The starting design was a helical minibinder of 88 residues, modelled with its two helices lying against glycerol-3-phosphate cytidylyltransferase from Myroides. All structures and outcomes here come from computer prediction, and none was confirmed experimentally.

Target: MKVGITFSPFYSLDAQYLAMLQDAKQHCDYLIVGLQTNPAKDHNYTEPATLSLTERFVQLNNCELIDEIIPYETEQDVEDIMRAFYINVRFVQEKYKEDFIAKDYCDEVAIEIRYFNF

Starting binder: MEEEEEEEIEELTEKFEEPVEEAEKRFERLIERLKEIMSENGNGRNPEGVDILERVIYRRFAKFFEEVTEEHEEEVEEVEEELEEERR

The two are predicted to dock like this:
């Protein structure tokens, strides 16, 4: 069973993001989504969210492409999640390719990384 | 006026309760999944396995519920303040 994961605040789940999730499911059997509960703690997300944490959770919970939702806040949370679930592939937005949360951990354990651009 | 406030707050409470229930279902599934993973990869006696379950599952969802509850309380407070201003 191939486990994939992606981490994001999911400010919106628009058509481009849904297309990415659909493509991700072609490369894994089980898709875990990490939901950033406090985007201000991640330097990649400098703008305030327009949707509440509750609203962001609801939109993800209604998405059939997502098998599990796990909230996270810190870089340590991201590392712990990836270690606990033995992640096979991680999906990352290409604009963050050079600097995404817990990148050093992924390099250390040689997790497959697939980049998407939207 | 009080009836209108009660109806609006009741609607907010329903919007809060449904996602909490769904998150609790996911929390329970994740506990089962993680226990299966620990059983497959260890002898079921791993002290780090217990610590990972606590840090990954219990703390994450406890924090999530805390934040969602705070969002609900803030929404209720805002409704109450808006209704008071309209009555003045």
């Amino acid at each position: 069973m191939k486990v994939g994961i992606t981490f994001s605040p999911f400010y919106s789940l628009d058509a481009q993001y849904l297309a990415m999730l659909q493509d991700a499911k072609q490369h894994c059997d089980y898709l875990i989504v990490g939901l950033q509960t406090n985007p201000a703690k991640d330097h990649n997300y400098t703008e305030p969210a327009t949707l509440s944490l509750t609203e962001r959770f609801v939109q993800l919970n209604n998405c059939e492409l997502i098998d599990e939702i796990i909230p996270y806040e810190t870089e340590q949370d991201v590392e712990d999640i990836m270690r606990a679930f033995y992640i096979n592939v991680r999906f990352v937005q290409e604009k963050y390719k050079e600097d995404f949360i817990a990148k050093d951990y992924c390099d250390e354990v040689a997790i497959e990384i697939r980049y998407f651009n939207f | 006026m009080e009836e209108e406030e009660e109806e609006e707050i009741e609607e907010l409470t329903e919007k809060f309760e449904e996602p909490v229930e769904e998150a609790e279902k996911r929390f329970e599934r994740l506990i089962e999944r993680l226990k299966e993973i620990m059983s497959e990869n260890g002898n079921g006696r791993n002290p780090e396995g217990v610590d990972i379950l606590e840090r990954v599952i219990y703390r994450r969802f406890a924090k999530f519920f805390e934040e969602v509850t705070e969002e609900h309380e803030e929404e209720v407070e805002e409704v109450e303040e808006e209704l008071e201003e309209e009555r003045r």

The binder's first helix ran from Pro19, against target Thr54, Phe57 and Val58, to Ile37 and Asn41, near target Tyr86. Along the way, binder Arg26 and Arg29 formed salt bridges with target Glu68. On the second helix, Arg60 paired with target Asp77, Phe64 rested on target Leu53, Phe57 and Pro71, and Glu71 hydrogen-bonded to target Leu53 and Thr54. Each round of binder substitutions was made on the current lead and compared with it.

Round 1 tried Asn41→Arg, Phe64→Pro and Glu67→Arg: a far worse binder, by prediction. The variant could not be placed reliably, so its contacts are unknown. Proline is a reasonable suspect, since it disrupts helices and here replaced a ring nestled in a hydrophobic patch of the target.

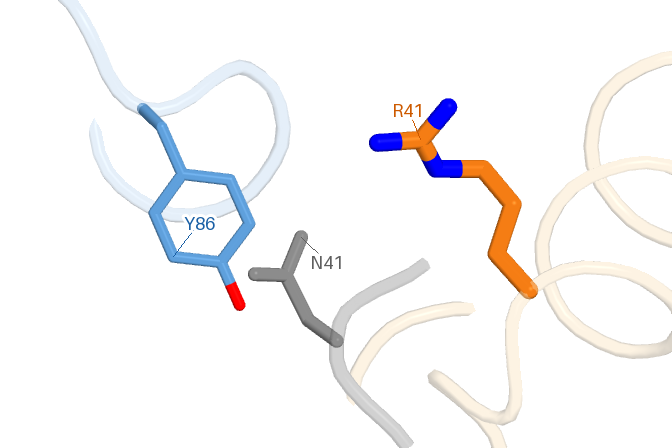
Asn41→Arg near target Tyr86, with the variant laid onto the earlier pose (old side chain gray, new one orange, target residues blue). The close-ups each come from a single predicted structure, whose polar contacts are dashed; only those that persist from model to model count as bonds in the text.

Carrying Gly49→Arg, Ile52→Leu, Glu67→Gln and Glu71→Gln, the round 2 design was predicted to bind more strongly. On the second helix, positions 49 and 52 had lacked stable contacts. Now Leu52 met target Ala84, and Arg49 grazed target residues 83 to 85. Gln67 traded packing on target Leu53 for a hydrogen bond to target Thr37, while Gln71 bonded to target Ser52 and Thr54 but lost the backbone bonds. The wider footprint may explain the gain. This became the current lead.

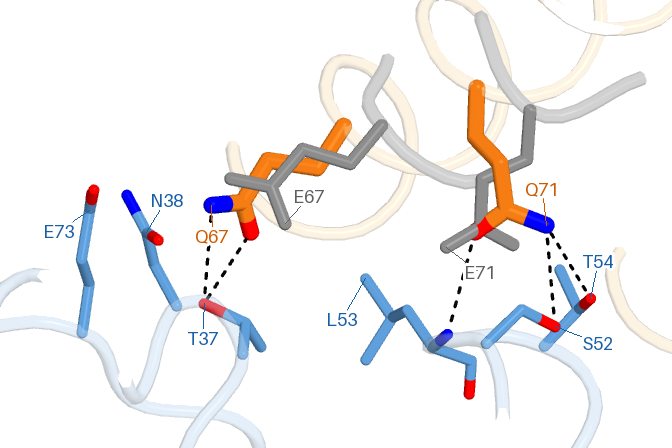
Glu71→Gln and Glu67→Gln with target Thr37, Asn38, Ser52, Leu53, Thr54 and Glu73.

Introducing Leu30→Met and Gln71→Glu in round 3 increased the predicted affinity. Flexible Met30, on the first helix, kept leucine's contacts with target Glu68 and Ile70 and also reached target Phe85. Glu71 recovered its bonds to the backbone of target Leu53 and Thr54. Those residues begin a helix, where exposed backbone NH groups generally welcome a carboxylate. Both substitutions were carried forward.

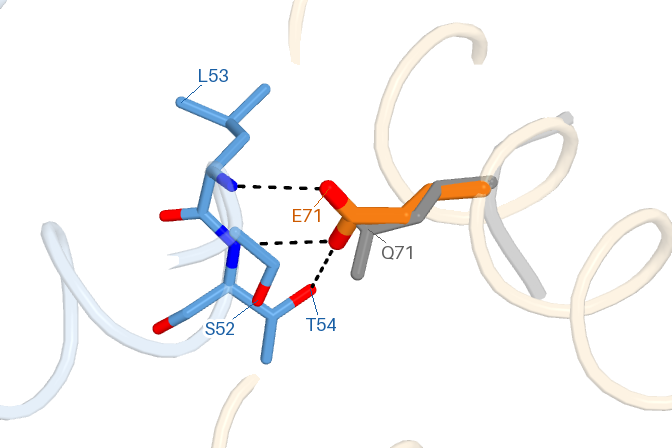
Gln71→Glu with target Ser52, Leu53 and Thr54.

Round 4 paired Leu34→Tyr with Asn43→Val: essentially no change in predicted binding. Tyr34 kept leucine's packing on target Tyr30 and Phe85, added target Ile32 and Tyr86, and bonded to the latter's backbone. In the binder's loop, Val43 touched target Tyr86 as asparagine had. Losses elsewhere, including the bond from binder Arg49 to the backbone of target Arg83, may have offset the additions. The lead stayed.

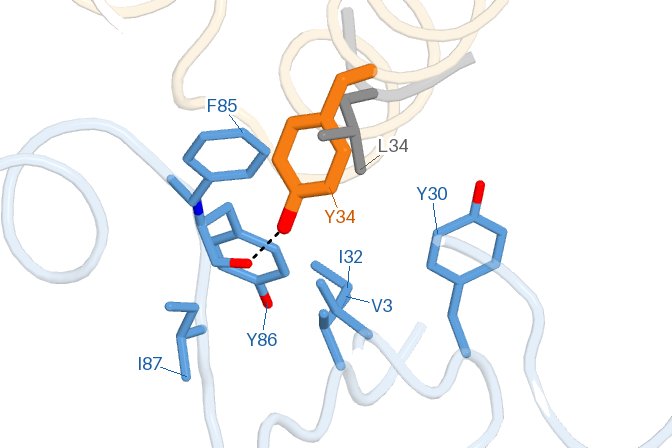
Leu34→Tyr among target Val3, Tyr30, Ile32, Phe85, Tyr86 and Ile87.

With Arg45→Asn, Leu53→Ala and Glu71→Asp, round 5 gave what was modelled as a weaker binder than the current lead. Loop position 45 had no lasting contact either way. Binder Ala53 touched target Ala84 instead of target Phe85, and Asp71, one methylene shorter than glutamate, lost its hold on target Ser52, Leu53 and Thr54. Either shortening could have contributed.

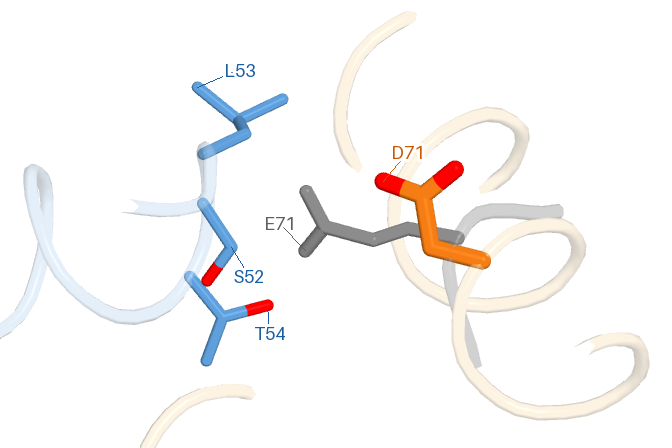
Glu71→Asp beside target Ser52, Leu53 and Thr54.

In round 6, introducing Ile37→Val and Asn43→Gly sharply decreased the computed affinity. Ile37 had lain against target Met1 and Tyr30, and Asn43 against target Tyr86, but neither smaller replacement held a contact. Binder Leu34 also came off target Tyr30 and Phe85, suggesting that this whole end of the interface had loosened.

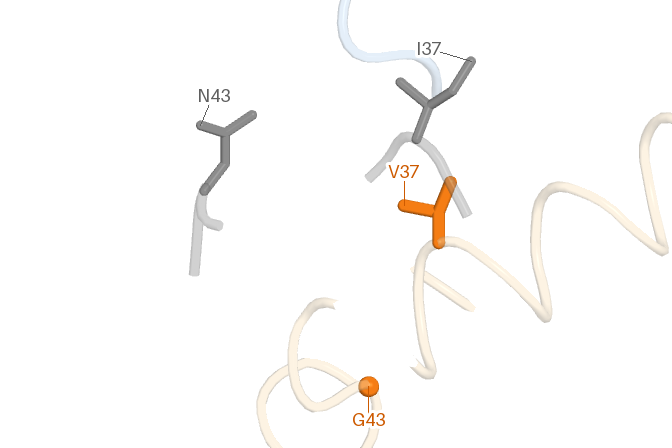
Ile37→Val and Asn43→Gly, with the old binder laid onto the new pose and no target residue close enough to draw.

Round 7 combined Leu53→Phe, Arg60→His and Gln67→Arg: a worse binder in the model. Binder Phe53 kept leucine's contact with target Phe85. Arg67 gave up the bond to target Thr37 but gained a salt bridge with target Glu73. His60 bonded to the backbone of target Pro71, yet lost arginine's salt bridge with target Asp77 and its packing on target Ile70. Histidine is shorter and mostly uncharged, so it plausibly suited this acidic site less well.

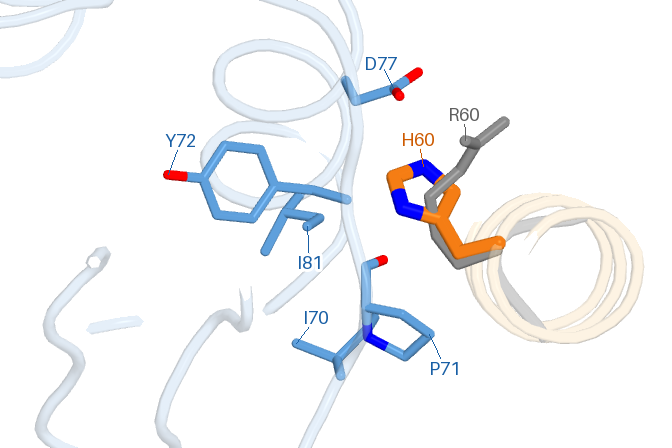
Arg60→His with target Ile70, Pro71, Tyr72, Asp77 and Ile81.

Carrying Ile37→Val, Arg49→Tyr and Val68→Ile, the round 8 variant was expected to bind more weakly than the current lead. Val37 again left target Met1 and Tyr30, this time settling on target Tyr86. Tyr49 only brushed the surface where arginine had bonded to the backbone of target Arg83. Ile68 added target Thr54 to its contact with target Leu53, apparently too little to compensate.

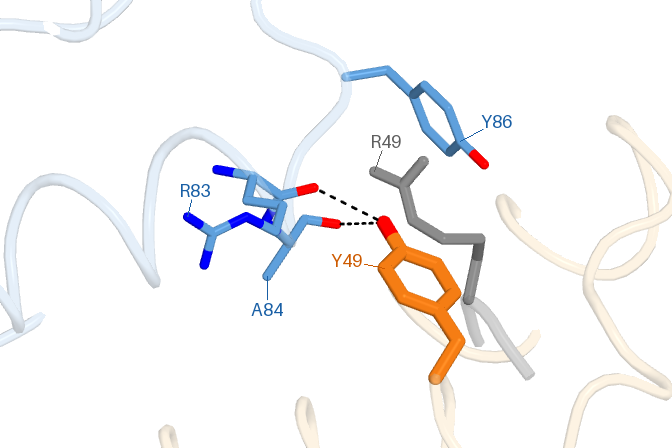
Arg49→Tyr near target Arg83, Ala84 and Tyr86.

Introducing Ile37→Arg and Arg45→Met in round 9 lowered the predicted affinity. Arg37 still lay against target Met1 and Tyr30, and position 45 remained uninvolved. However, binder Leu34, Asn41 and Asn43 each lost a contact nearby. A charged tip may be a poor fit for this largely nonpolar patch, even when the chain beneath it can pack.

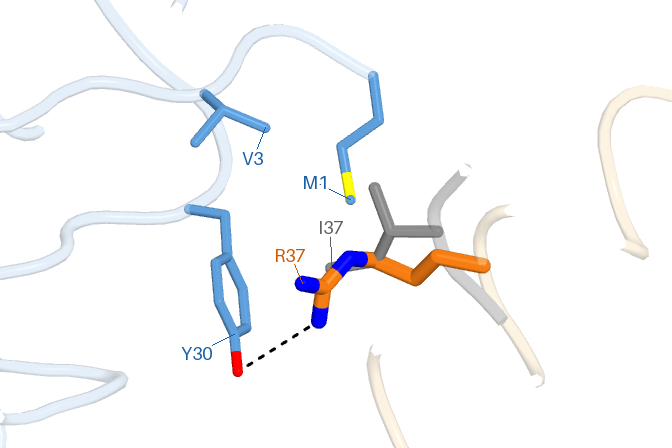
Ile37→Arg with target Met1, Val3 and Tyr30.

Round 10 tested Arg49→Val and Phe64→Tyr: a much worse binder, as computed. Val49 lost arginine's backbone bond to target Arg83, while Tyr64 kept phenylalanine's partners, target Leu53, Phe57 and Pro71. The contacts alone hardly explain so large a drop. Burying a hydroxyl without a partner is one possible cost.

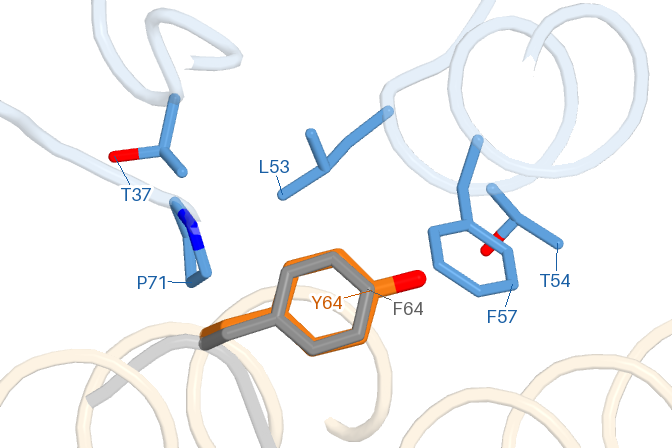
Phe64→Tyr among target Thr37, Leu53, Thr54, Phe57 and Pro71.

With Leu34→Gln and Asn43→Val, the round 11 design was predicted to be a stronger binder. Gln34 still packed against target Phe85, and its amide hydrogen-bonded to target Tyr30, which leucine could only lean on. Val43 stayed on target Tyr86. Round 4 had made the same loop substitution on the same lead, so the comparison favors glutamine over tyrosine at position 34, perhaps because it offers a polar group with less bulk. This became the current lead.

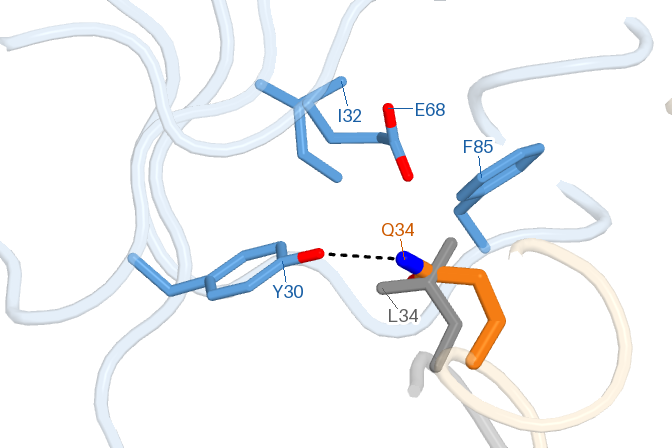
Leu34→Gln with target Tyr30, Ile32, Glu68 and Phe85.

Introducing Gln34→Val, Ile57→Leu, Val68→His and Glu71→Thr in round 12 greatly decreased the modelled affinity. Val34 and Leu57 both stayed on target Phe85, but valine could not bond to target Tyr30. His68 moved from target Leu53 to a hydrogen bond with target Thr54, and short Thr71 lost all of glutamate's contacts. Polar anchors thus disappeared from both helices, which may together account for the drop.

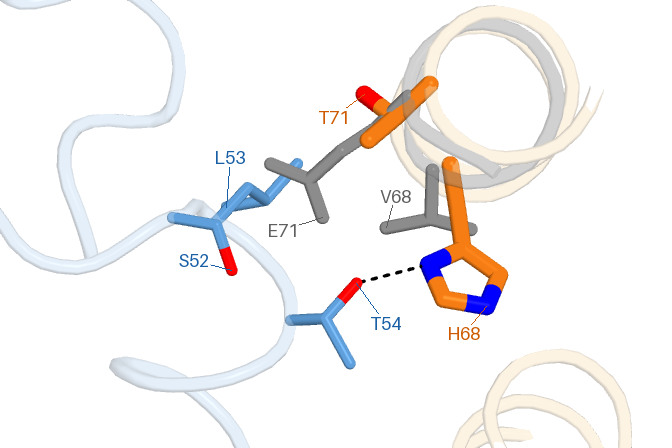
Glu71→Thr and Val68→His near target Ser52, Leu53 and Thr54.

Round 13 brought Arg33→Ala, Gln34→Trp and Arg49→Ser: a worse binder, according to the prediction. Trp34 spread across target Val3, Tyr30, Ile32 and Phe85, at the cost of glutamine's hydrogen bond. Ala33 lost a faint contact with target Met1 and Tyr30, and Ser49 lost arginine's backbone bond, by then made to target Phe85. As in round 4, a large ring at position 34 added packing without a net benefit.

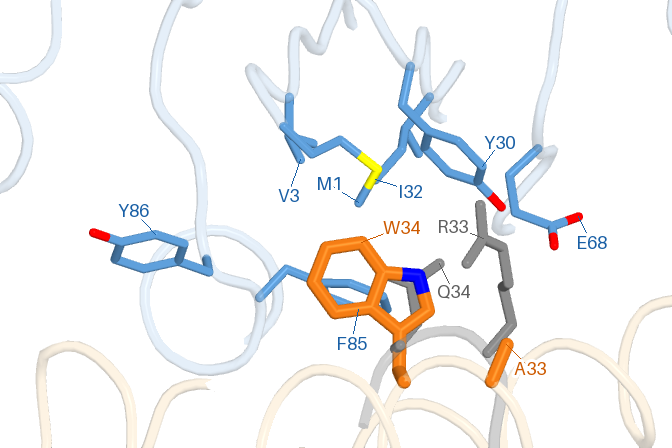
Gln34→Trp and Arg33→Ala with target Met1, Val3, Tyr30, Ile32, Glu68, Phe85 and Tyr86.

Carrying Ala23→Ser, Arg26→Ser and Glu71→Gln, the round 14 variant was predicted to bind more weakly than the current lead. Ser23 remained against target Phe57. Ser26 lost arginine's packing on that ring, its hydrogen bond to target Asn61 and its salt bridge with target Glu68. Gln71 bonded to target Ser52 and Leu53 but no longer to target Thr54. Since Gln71 had appeared in an improved design in round 2, losing Arg26 seems the likelier cause.

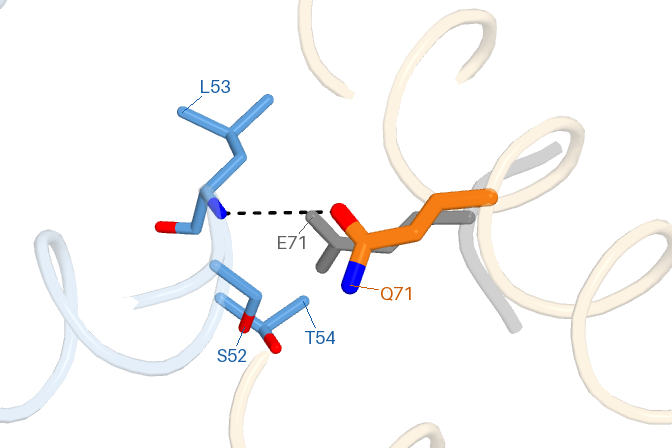
Glu71→Gln with target Ser52, Leu53 and Thr54.

Introducing Arg33→Gln, Leu52→Gln and Glu71→Asp in round 15 left the predicted affinity about the same. Gln33 swapped slight contacts with target Met1 and Tyr30 for one with target Glu68. Gln52 kept target Ala84 but left target Arg83, and Asp71 merely skimmed target Leu53. The contacts don't explain why losing glutamate's hydrogen bonds was tolerated here. The lead stayed.

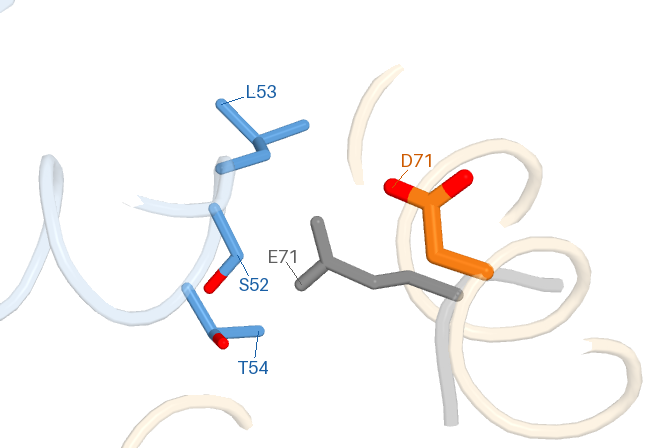
Glu71→Asp near target Ser52, Leu53 and Thr54.

Round 16 made Met30→Tyr, Ile37→Glu and Asn41→Trp: a far worse predicted binder. Binder Tyr30 kept target Phe85 but shifted from target Glu68 to target Tyr30. Glu37 lost isoleucine's packing on target Met1, Tyr30 and Tyr86, and Trp41 lost asparagine's hydrogen bonds to target Met1 and Tyr86. A charge facing a nonpolar patch and a bulky ring at a small polar site could both have pushed the first helix away.

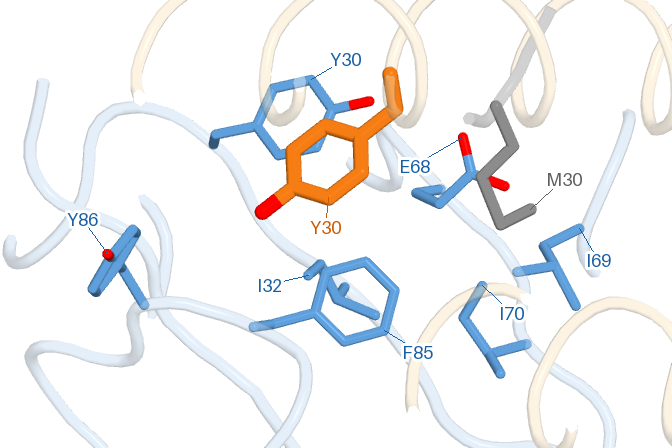
Met30→Tyr among target Tyr30, Ile32, Glu68, Ile69, Ile70, Phe85 and Tyr86.

With Pro19→Val, Ile37→Phe and Glu80→Leu, round 17 gave a binder expected to be stronger than the current lead. Phe37 retained isoleucine's partners and also reached target Val3, consistent with that patch preferring a large hydrophobe. Val19 kept target Thr54 and exchanged target Val58 for target Phe57, and removing proline may have steadied the first helix. Position 80 stayed clear of the target. All three were carried forward, with their separate contributions unresolved.

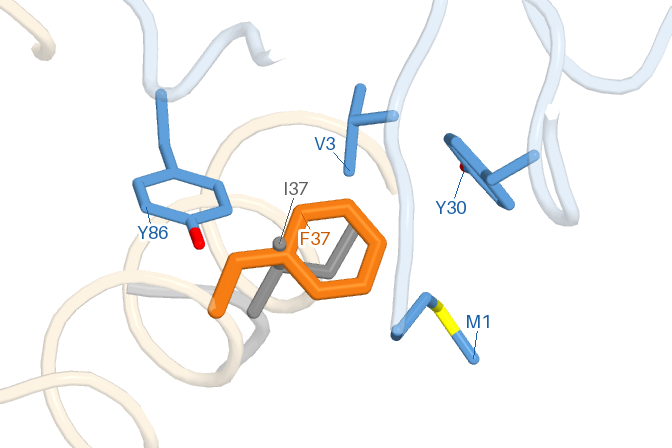
Ile37→Phe with target Met1, Val3, Tyr30 and Tyr86.

Introducing Lys15→Leu and Leu53→Ser in round 18 left the computed affinity essentially unchanged. Leu15 added target Val58 to lysine's contact with target Thr54, while binder Ser53 slipped from target Phe85 to target Ala84. A gain and a loss may have cancelled, or neither mattered much. The lead stayed.

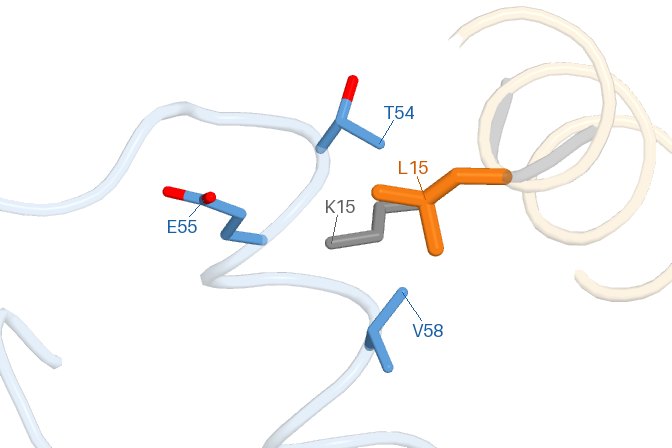
Lys15→Leu near target Thr54, Glu55 and Val58.

The best design overall came from round 17, with a confidently modelled interface and far better predicted binding than the start. It carried Pro19→Val, Leu30→Met, Leu34→Gln, Ile37→Phe, Asn43→Val, Gly49→Arg, Ile52→Leu, Glu67→Gln and Glu80→Leu.

Final binder: MEEEEEEEIEELTEKFEEVVEEAEKRFERMIERQKEFMSENGVGRNPERVDLLERVIYRRFAKFFEQVTEEHEEEVEEVLEELEEERR

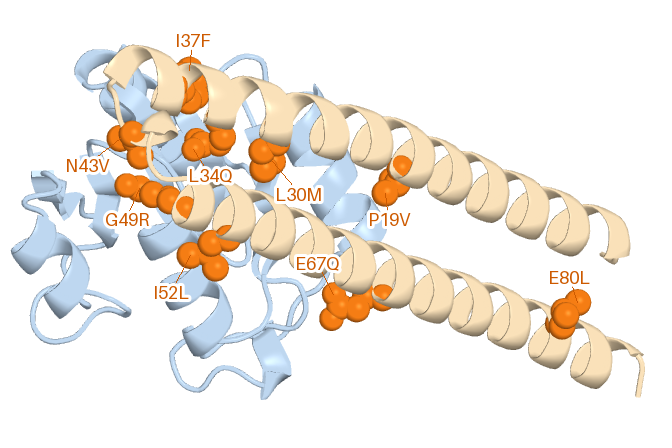
The final complex, with the target pale blue, the binder pale orange and side chains that differ from the start as orange spheres.

For this target, the predictions favor two hydrophobic patches covered by the binder and edged with polar anchors, though most evidence comes from combined substitutions. One patch, target Leu53, Phe57 and Pro71, suited binder Phe64, with Val68 alongside. The other, target Met1, Val3, Tyr30, Phe85 and Tyr86, suited a large hydrophobe at binder position 37, flexible Met30, and slim hydrogen-bonding amides at 34 and 41.

The favored anchors were binder Arg26 and Arg60 facing target Glu68 and Asp77, and binder Arg49 reaching the backbone around target Phe85. Binder Glu71 was the best-supported choice for the helix start at target Leu53 and Thr54, although one aspartate variant held level. The predictions argue against proline or tyrosine at binder position 64, small or charged residues at 37, and replacing those arginines. Large rings at 34 added contacts without improving the designs that carried them.